Interviewer: The target is pyridoxamine 5'-phosphate oxidase from Propionibacteriaceae.

Target sequence: MTSEPGQGVTYFSRLDADECWALLAEAEVGRVAWAHAGGILVIPANYRIHDRTIEFQTTEGGALSRLVEPTVVAFEVDEIDAETAMGWSVLIQGQSGPAAVDSDERVSWLDGERPVWVAITPGQISGRVVSGTKRGGK

Starting minibinder: RILIMHPMTQVRRARDPETGERYRRVRVHLIVRYEDKDGQIQVLLLMLRPPRRLPAGTPDAEVDAVAERITAELAARARAKVEELNR

Modelled complex:
């Protein structure tokens, strides 16, 4: 049996939406950016994908927890090798809000504070493959 | 013609959310910078989808060998793809 059934090679040169979602599915950390009275905040978060919606968990009272209130946000993920300046980036422009959870999830919180879940609903998704040239590369 | 091939490999331990099964996950991206038939610099990203799953107890040396084999396959496909694009 080969290890290849169900596997294929995906080629990315100009990232369309499907390719962007494929890259997001294989990464773990993104950055959430939004405007507030003091300027623009950018905060990293581990995320998961649910039905092409970005979800992340945060603490109560932290900056990210405020995004349960609907807010225009950007969400960015990249993987760029500093040695080669090569990699990719994906940008989602959308709106934050509470993640869809039911009341049964709150019962398991007898041991501590309720985790805050935020969802980002994408309006637009775009991406690029990055290929720079570094002087003195290895 | 191909100017640079740059593999980006990640290995991590993961758990299947449905079964709870632990495994080692190998992800290889290959980024290729090439010159097209008009002399312009272009880029491709290649990746094997889905990432390769290996048993949780797989030794590091075997995991590395798998990553190297995936990289070699992607490199071969990159050469073929660039030839096609430059025909």
């Amino acid at each position: 049996m080969t290890s290849e059934p169900g596997q294929g090679v995906t080629y990315f040169s100009r990232l369309d939406a499907d390719e962007c979602w494929a890259l997001l599915a294989e990464a773990e950390v993104g950055r959430v950016a939004w405007a507030h009275a003091g300027g623009i905040l950018v905060i990293p978060a581990n995320y998961r994908i649910h039905d092409r919606t970005i979800e992340f968990q945060t603490t109560e009272g932290g900056a990210l927890s405020r995004l349960v209130e609907p807010t225009v946000v950007a969400f960015e993920v990249d993987e760029i090798d500093a040695e080669t300046a090569m990699g990719w980036s994906v940008l989602i422009q959308g709106q934050s809000g509470p993640a869809a959870v039911d009341s049964d999830e709150r019962v398991s919180w007898l041991d501590g504070e309720r985790p805050v879940w935020v969802a980002i609903t994408p309006g637009q998704i775009s991406g690029r493959v990055v290929s720079g040239t570094k002087r003195g590369g290895k | 013609r191909i100017l640079i091939m740059h593999p980006m490999t990640q290995v991590r331990r993961a758990r299947d959310p449905e079964t709870g099964e632990r495994y080692r996950r190998v992800r290889v991206h290959l980024i290729v910078r090439y010159e097209d038939k008009d002399g312009q610099i272009q880029v491709l990203l290649l990746m094997l989808r889905p990432p390769r799953r290996l048993p949780a107890g797989t030794p590091d040396a075997e995991v590395d060998a798998v990553a190297e084999r995936i990289t070699a396959e992607l490199a071969a496909r990159a050469r073929a793809k660039v030839e096609e694009l430059n025909r």

Designer: Every structure and outcome here is a computational prediction, and none comes from an assay.

Interviewer: What does changing the binder's methionine 47 to arginine do?

Designer: It is predicted to be beneficial. Met47 lies against the target's Phe12 and Glu26 and makes a backbone hydrogen bond to Thr10. Arg47 trades these for salt bridges to Glu19 and Glu26 and contact with Leu23, while the binder's Arg49 also reaches Glu19. Positive charge appears to suit this acidic target helix. This variant becomes the working design.

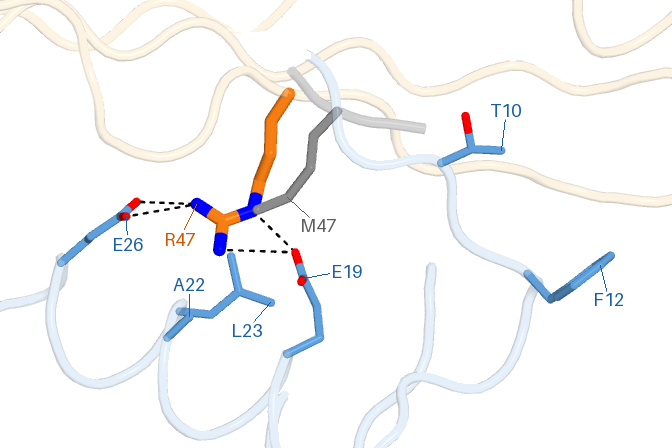
Methionine 47 to arginine near the target's Glu19, Leu23 and Glu26, with the old side chain gray, the new one orange and target residues blue. Here and below, any dashes link polar atoms that lie close in one sampled model; a bond that most other predictions lack is treated as absent in the text.

Interviewer: How about arginine 12 to isoleucine, arginine 33 to isoleucine and arginine 47 to lysine?

Designer: This variant is expected to be a much weaker binder. Ile12 loses a salt bridge to the target's Glu28, and Ile33 exchanges contacts with Thr133 and Lys138 for Met86. Lys47 still pairs with Glu26, but neither it nor the binder's Arg49 bridges to Glu19. Lost charge pairing is a plausible cause, though no single edit can be blamed.

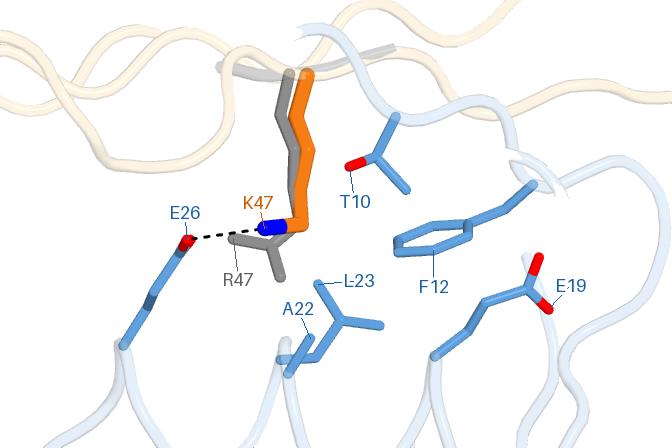
Arginine 47 to lysine, with the target's Phe12, Glu19 and Glu26.

Interviewer: And arginine 25 to glutamate, arginine 52 to asparagine and glutamate 84 to aspartate?

Designer: Together they are predicted to be harmful. Asn52 gains a hydrogen bond to the target's Gln7, but the binder's position 25 loses one to the backbone of Glu26 and brings negative charge toward an acidic surface. Position 84, on the binder's helix, has no lasting contact either way.

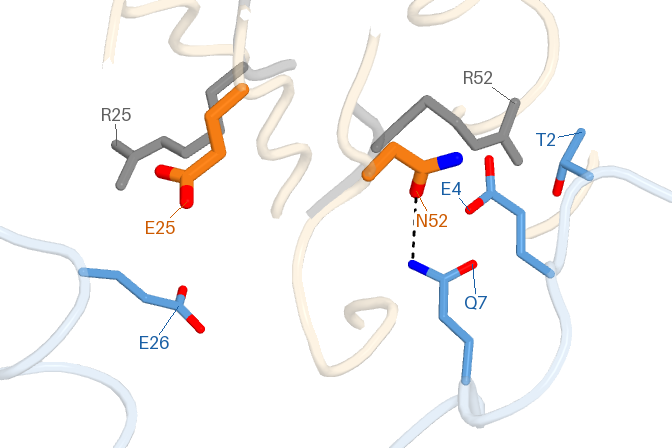
Arginine 52 to asparagine and arginine 25 to glutamate, with the target's Gln7 and Glu26.

Interviewer: What happens with glutamine 40 to arginine?

Designer: That is predicted to be neutral. Neither side chain holds a contact with the target, so the added charge has no evident partner. The working design keeps Gln40.

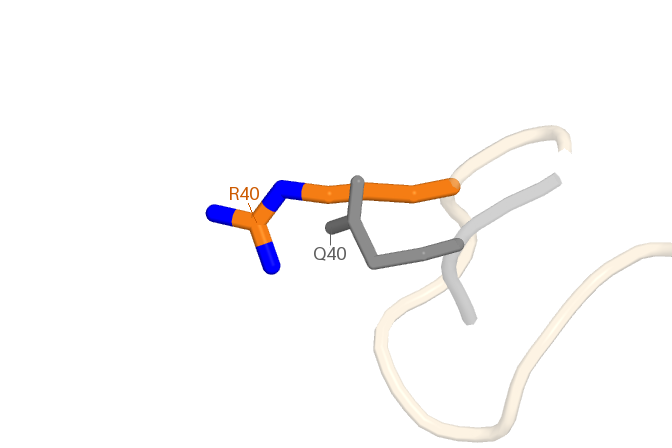
Glutamine 40 to arginine, with no target residue close enough to draw.

Interviewer: And arginine 33 to alanine?

Designer: A weaker binder is expected. Arg33, on the binder's second strand, reaches the target's tail, touching Thr133 and hydrogen bonding to the backbone of Lys138. Alanine only grazes Met86 and Ser131, so lost reach may matter in this design.

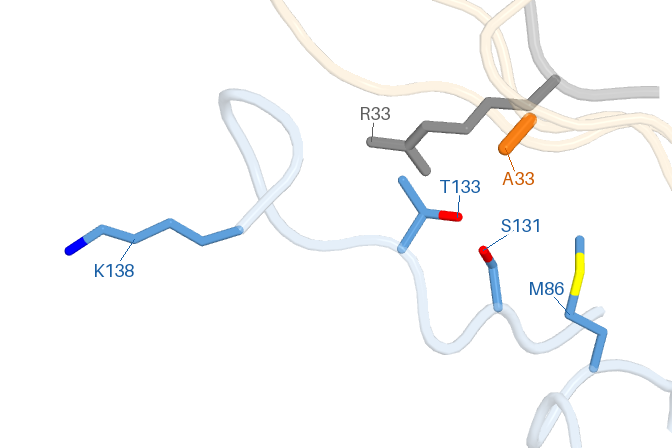
Arginine 33 to alanine, with the target's Met86, Ser131, Thr133 and Lys138.

Interviewer: What about arginine 27 to alanine, valine 43 to alanine and leucine 85 to lysine?

Designer: The combination is predicted to be deleterious. Arg27 forms a salt bridge with the target's Glu79 and hydrogen bonds to the backbone of Glu26, and alanine does neither. Ala43 keeps the target's Val129 but exchanges Ser131 for a backbone hydrogen bond to Ser13. Position 85 stays out of the interface. I suspect the missing arginine, but this variant does not isolate it.

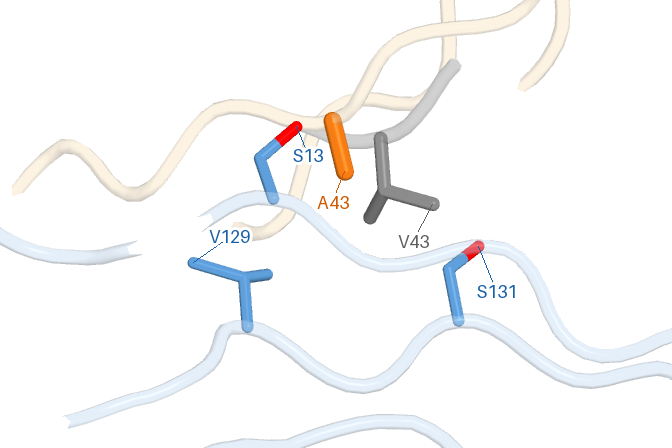
Valine 43 to alanine, with the target's Ser13, Val129 and Ser131.

Interviewer: How do isoleucine 31 to valine, valine 43 to isoleucine and leucine 45 to glutamate fare?

Designer: They are predicted to be very harmful. In the working design all three positions touch the target's Val129, and Ile31 also covers Met86 and Gly87. The variant cannot be placed reliably on the target, so its contacts are unknown. Burying glutamate in a greasy patch would be costly, which makes it the likeliest cause.

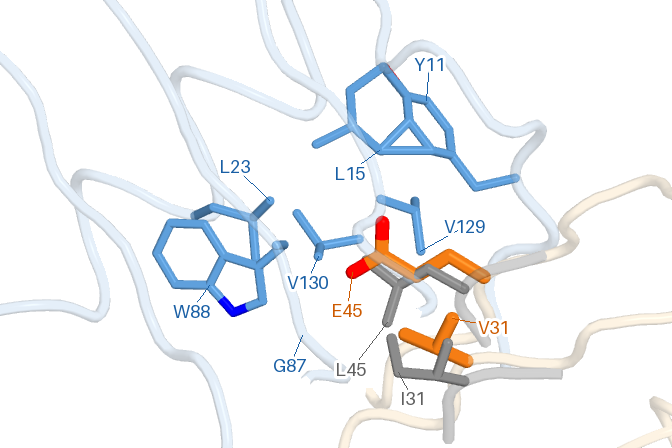
Leucine 45 to glutamate and isoleucine 31 to valine, laid onto the earlier design's pose near the target's Trp88 and Val129.

Interviewer: And isoleucine 41 to aspartate, arginine 49 to asparagine and arginine 52 to threonine?

Designer: These are expected to give a weaker binder. Asn49 makes a backbone hydrogen bond to the target's Gly8, but lacks arginine's salt bridge to Glu19 and contact with Ala22. The binder's positions 41 and 52 have little or no contact before or after, which points tentatively to position 49.

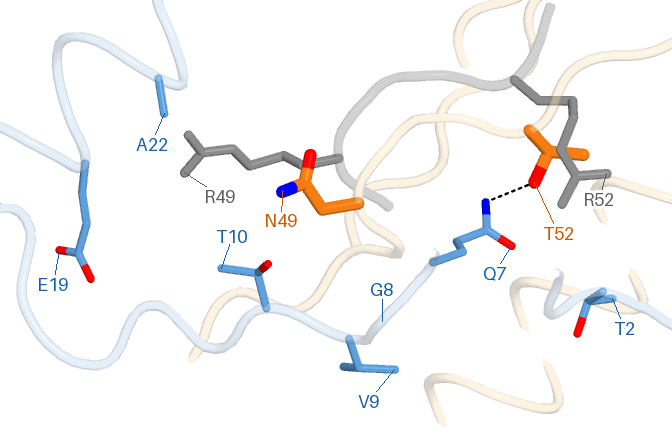
Arginine 49 to asparagine and arginine 52 to threonine, with the target's Gln7, Gly8, Glu19 and Ala22.

Interviewer: What does arginine 49 to glutamate do alone?

Designer: It is predicted to be deleterious. This loop position loses its hold on the target's Glu19 and Ala22, and the binder shifts. Its Arg25 gains a salt bridge to Glu26, but Arg47 loses its own, and Arg27 parts from the target's Glu79. Repulsion from Glu19 could explain the movement.

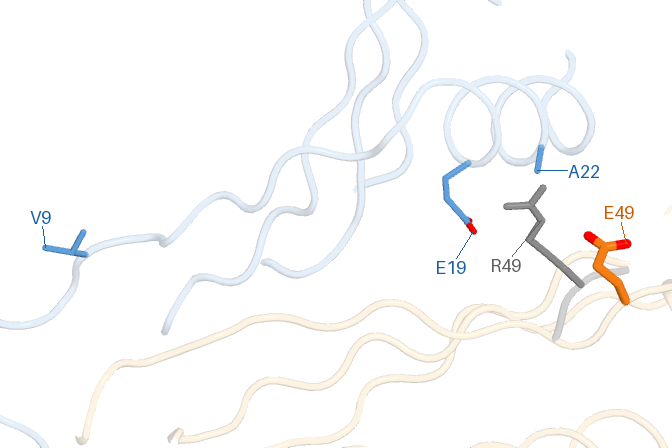
Arginine 49 to glutamate, with the target's Val9, Glu19 and Ala22.

Interviewer: What about isoleucine 4 to arginine, arginine 25 to asparagine and histidine 29 to leucine?

Designer: This variant is expected to be a stronger binder. Arg4 keeps contact with the target's Met86 and adds Thr84. Leu29 gives up histidine's hydrogen bond to the target's Trp88 and rests against Leu23, a natural hydrophobic partner. Asn25 loses the hydrogen bond to the backbone of Glu26, but the binder's Gln10 and Arg12 now bond there. The credit cannot be divided, and all three edits enter the working design.

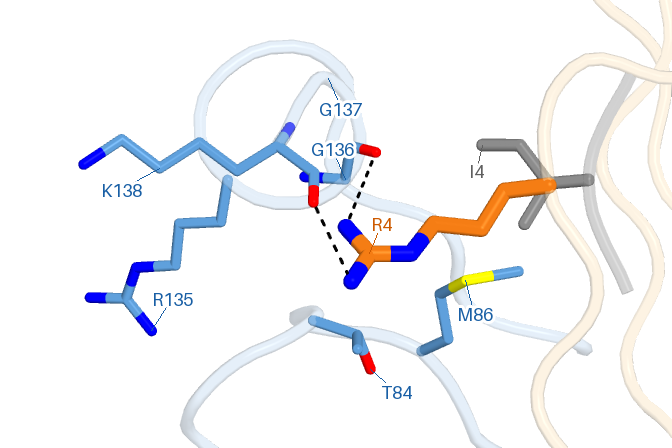
Isoleucine 4 to arginine, with the target's Thr84, Met86 and Arg135.

Interviewer: And arginine 33 to threonine?

Designer: That is predicted to be strongly deleterious. Arg33 now only brushes the target's Met86, Ser131, Thr133 and Gly137. Threonine still brushes the first two, and the binder's Leu44 loses the target's Ser13. Such small changes do not explain so large a drop.

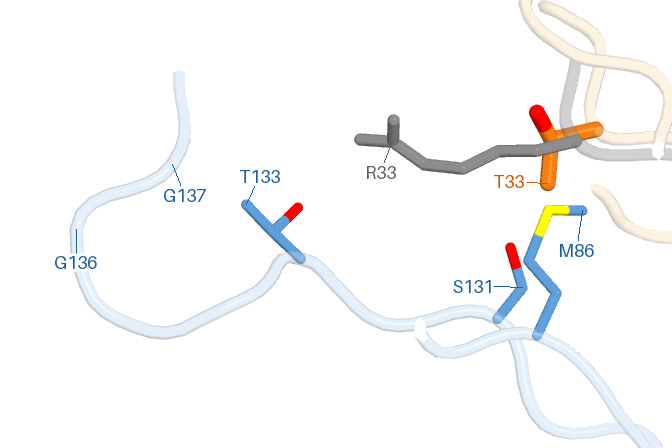
Arginine 33 to threonine, with the target's Met86, Ser131, Thr133 and Gly137.

Interviewer: How about arginine 4 to aspartate, leucine 44 to isoleucine and arginine 47 to proline?

Designer: They are predicted to be harmful. All three positions lose their contacts, including Arg47's two salt bridges and the backbone hydrogen bond it makes to the target's Thr10 in the working design. The binder shifts, and its Leu45 stops pairing with the backbone of the target's Phe12. Proline has no amide hydrogen to donate, so it may disrupt this strand pairing.

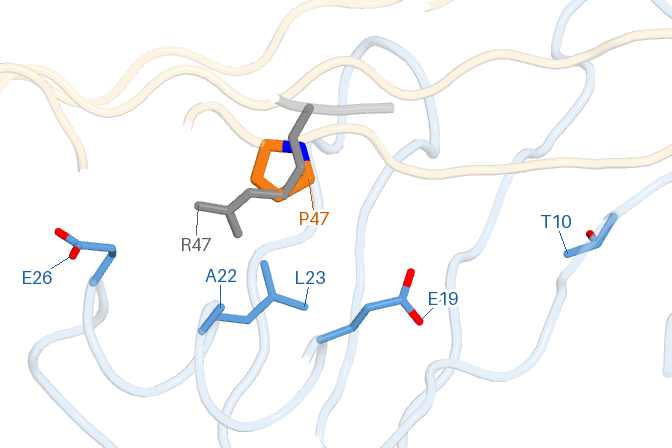
Arginine 47 to proline, with the target's Thr10, Glu19 and Glu26.

Interviewer: And glutamate 73 to threonine?

Designer: It is predicted to be harmless, with no gain either. Glu73, on the binder's helix, only skims the target's Val9, so threonine has little to lose. The working design is unchanged.

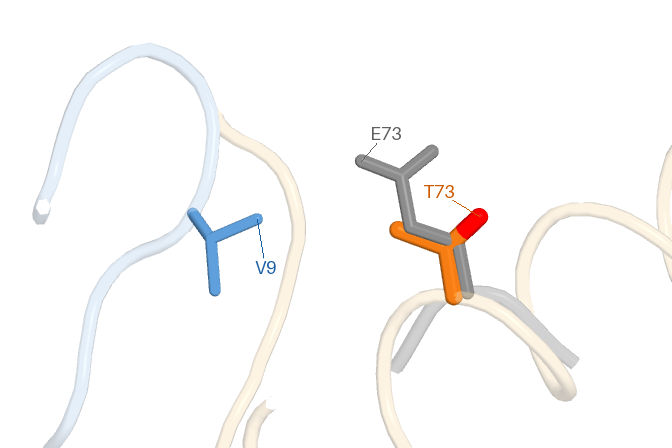
Glutamate 73 to threonine, with the target's Val9.

Interviewer: What comes of arginine 1 to glycine, isoleucine 31 to valine and arginine 33 to alanine?

Designer: The set is predicted to be helpful, and becomes the working design. Position 1 has no lasting contact, Val31 keeps the target's Met86 and Gly87 but loses Val129, and Ala33 remains marginal, like the arginine. The contacts do not explain the gain. Alanine 33 alone was predicted to be harmful earlier, so its effect may depend on the surrounding design.

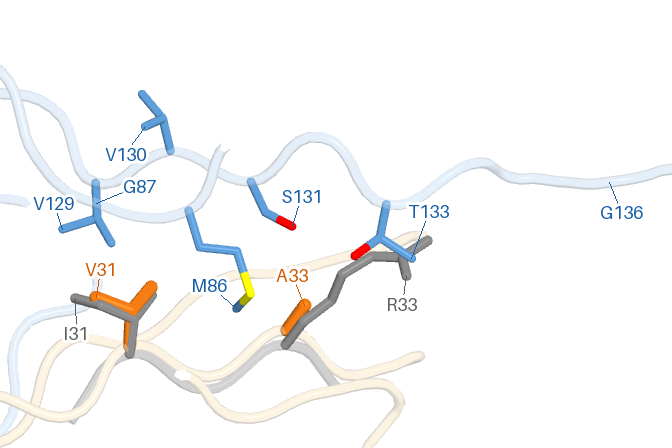
Isoleucine 31 to valine and arginine 33 to alanine, with the target's Met86, Gly87, Val129 and Ser131.

Interviewer: And arginine 47 to tyrosine?

Designer: A far weaker binder is expected. Tyr47 keeps the backbone bond to the target's Thr10 and leans on Phe12, but cannot form the salt bridges to Glu19 and Glu26. As with methionine, nonpolar contact seems a poor substitute for charge here.

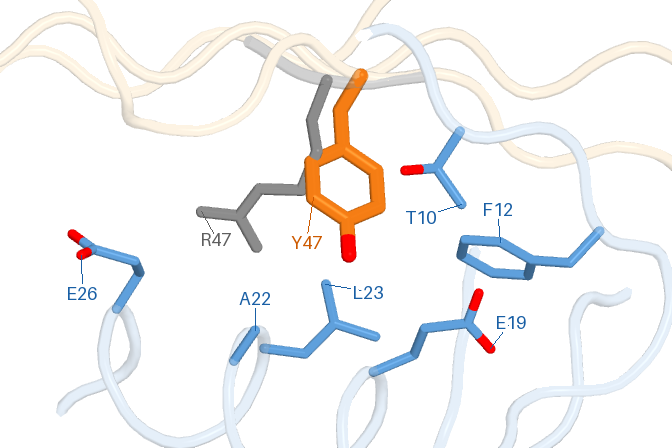
Arginine 47 to tyrosine, with the target's Thr10, Phe12, Glu19 and Glu26.

Interviewer: What about leucine 48 to alanine, arginine 49 to glutamate and asparagine 86 to leucine?

Designer: This variant is predicted to be deleterious. Glu49 keeps the working design's contacts with the target's Gly8 and Thr10, but loses the Glu19 salt bridge. The binder's position 48 has only faint contacts and 86 no lasting ones, so the result fits the earlier charge reversal at 49.

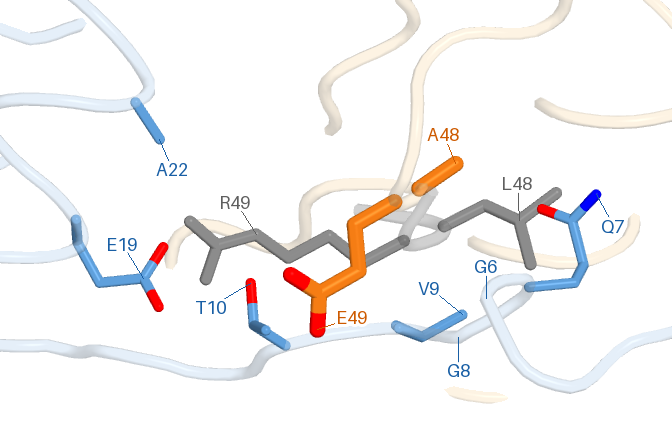
Arginine 49 to glutamate and leucine 48 to alanine, with the target's Gly8, Thr10 and Glu19.

Interviewer: And glutamine 10 to glutamate?

Designer: It is predicted to be very harmful. The binder's Gln10 hydrogen bonds to the backbone of the target's Glu26. Glutamate cannot donate that bond and adds negative charge near an acidic surface. Perhaps for those reasons, the binder shifts, its Arg12 and Arg27 lose bonds to Glu26, and its Leu45 unpairs from the target's Phe12.

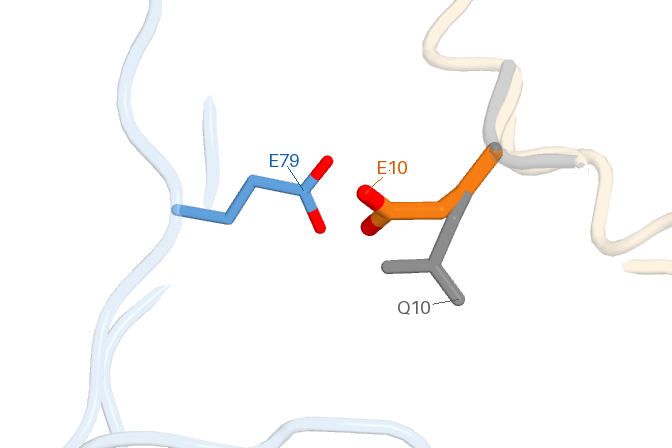
Glutamine 10 to glutamate, with the old binder laid onto the new pose and the target's Glu79 drawn.

Interviewer: Which design comes out best?

Designer: The working design, which is expected to be a much stronger binder than the start. It carries arginine 1 to glycine, isoleucine 4 to arginine, arginine 25 to asparagine, histidine 29 to leucine, isoleucine 31 to valine, arginine 33 to alanine and methionine 47 to arginine.

Final sequence: GILRMHPMTQVRRARDPETGERYRNVRVLLVVAYEDKDGQIQVLLLRLRPPRRLPAGTPDAEVDAVAERITAELAARARAKVEELNR

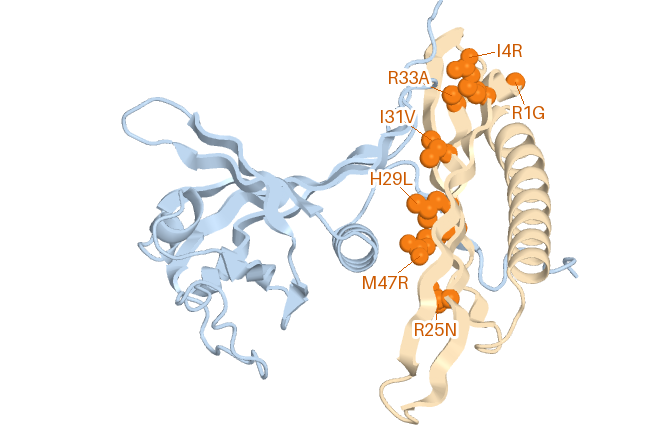
The final complex, with the target pale blue, the binder pale orange and side chains that differ from the start as orange spheres.

Interviewer: What does this target want from a binder?

Designer: The predictions favor positive charge facing its acidic residues: binder Arg47 at Glu19 and Glu26, Arg49 at Glu19, Arg27 at Glu26 and Glu79, and Arg12 at Glu28. The evidence is clearest for 47 and 49. They also favor a neutral hydrogen bond donor, glutamine, at binder position 10.

The modelled interface pairs the backbones of binder positions 45, 47 and 49 with the target's Phe12, Thr10 and Gly8. Hydrophobic side chains complete it, with binder Leu29 against Leu23, Val31 against Met86, Val43 against Val129, and Leu45 against Phe12, Trp88 and Val129.

The predictions argue against glutamate at binder positions 10 and 49, tyrosine at 47 and threonine at 33. Glutamate at 45 and proline at 47 also look unfavorable, though each appears only alongside other edits.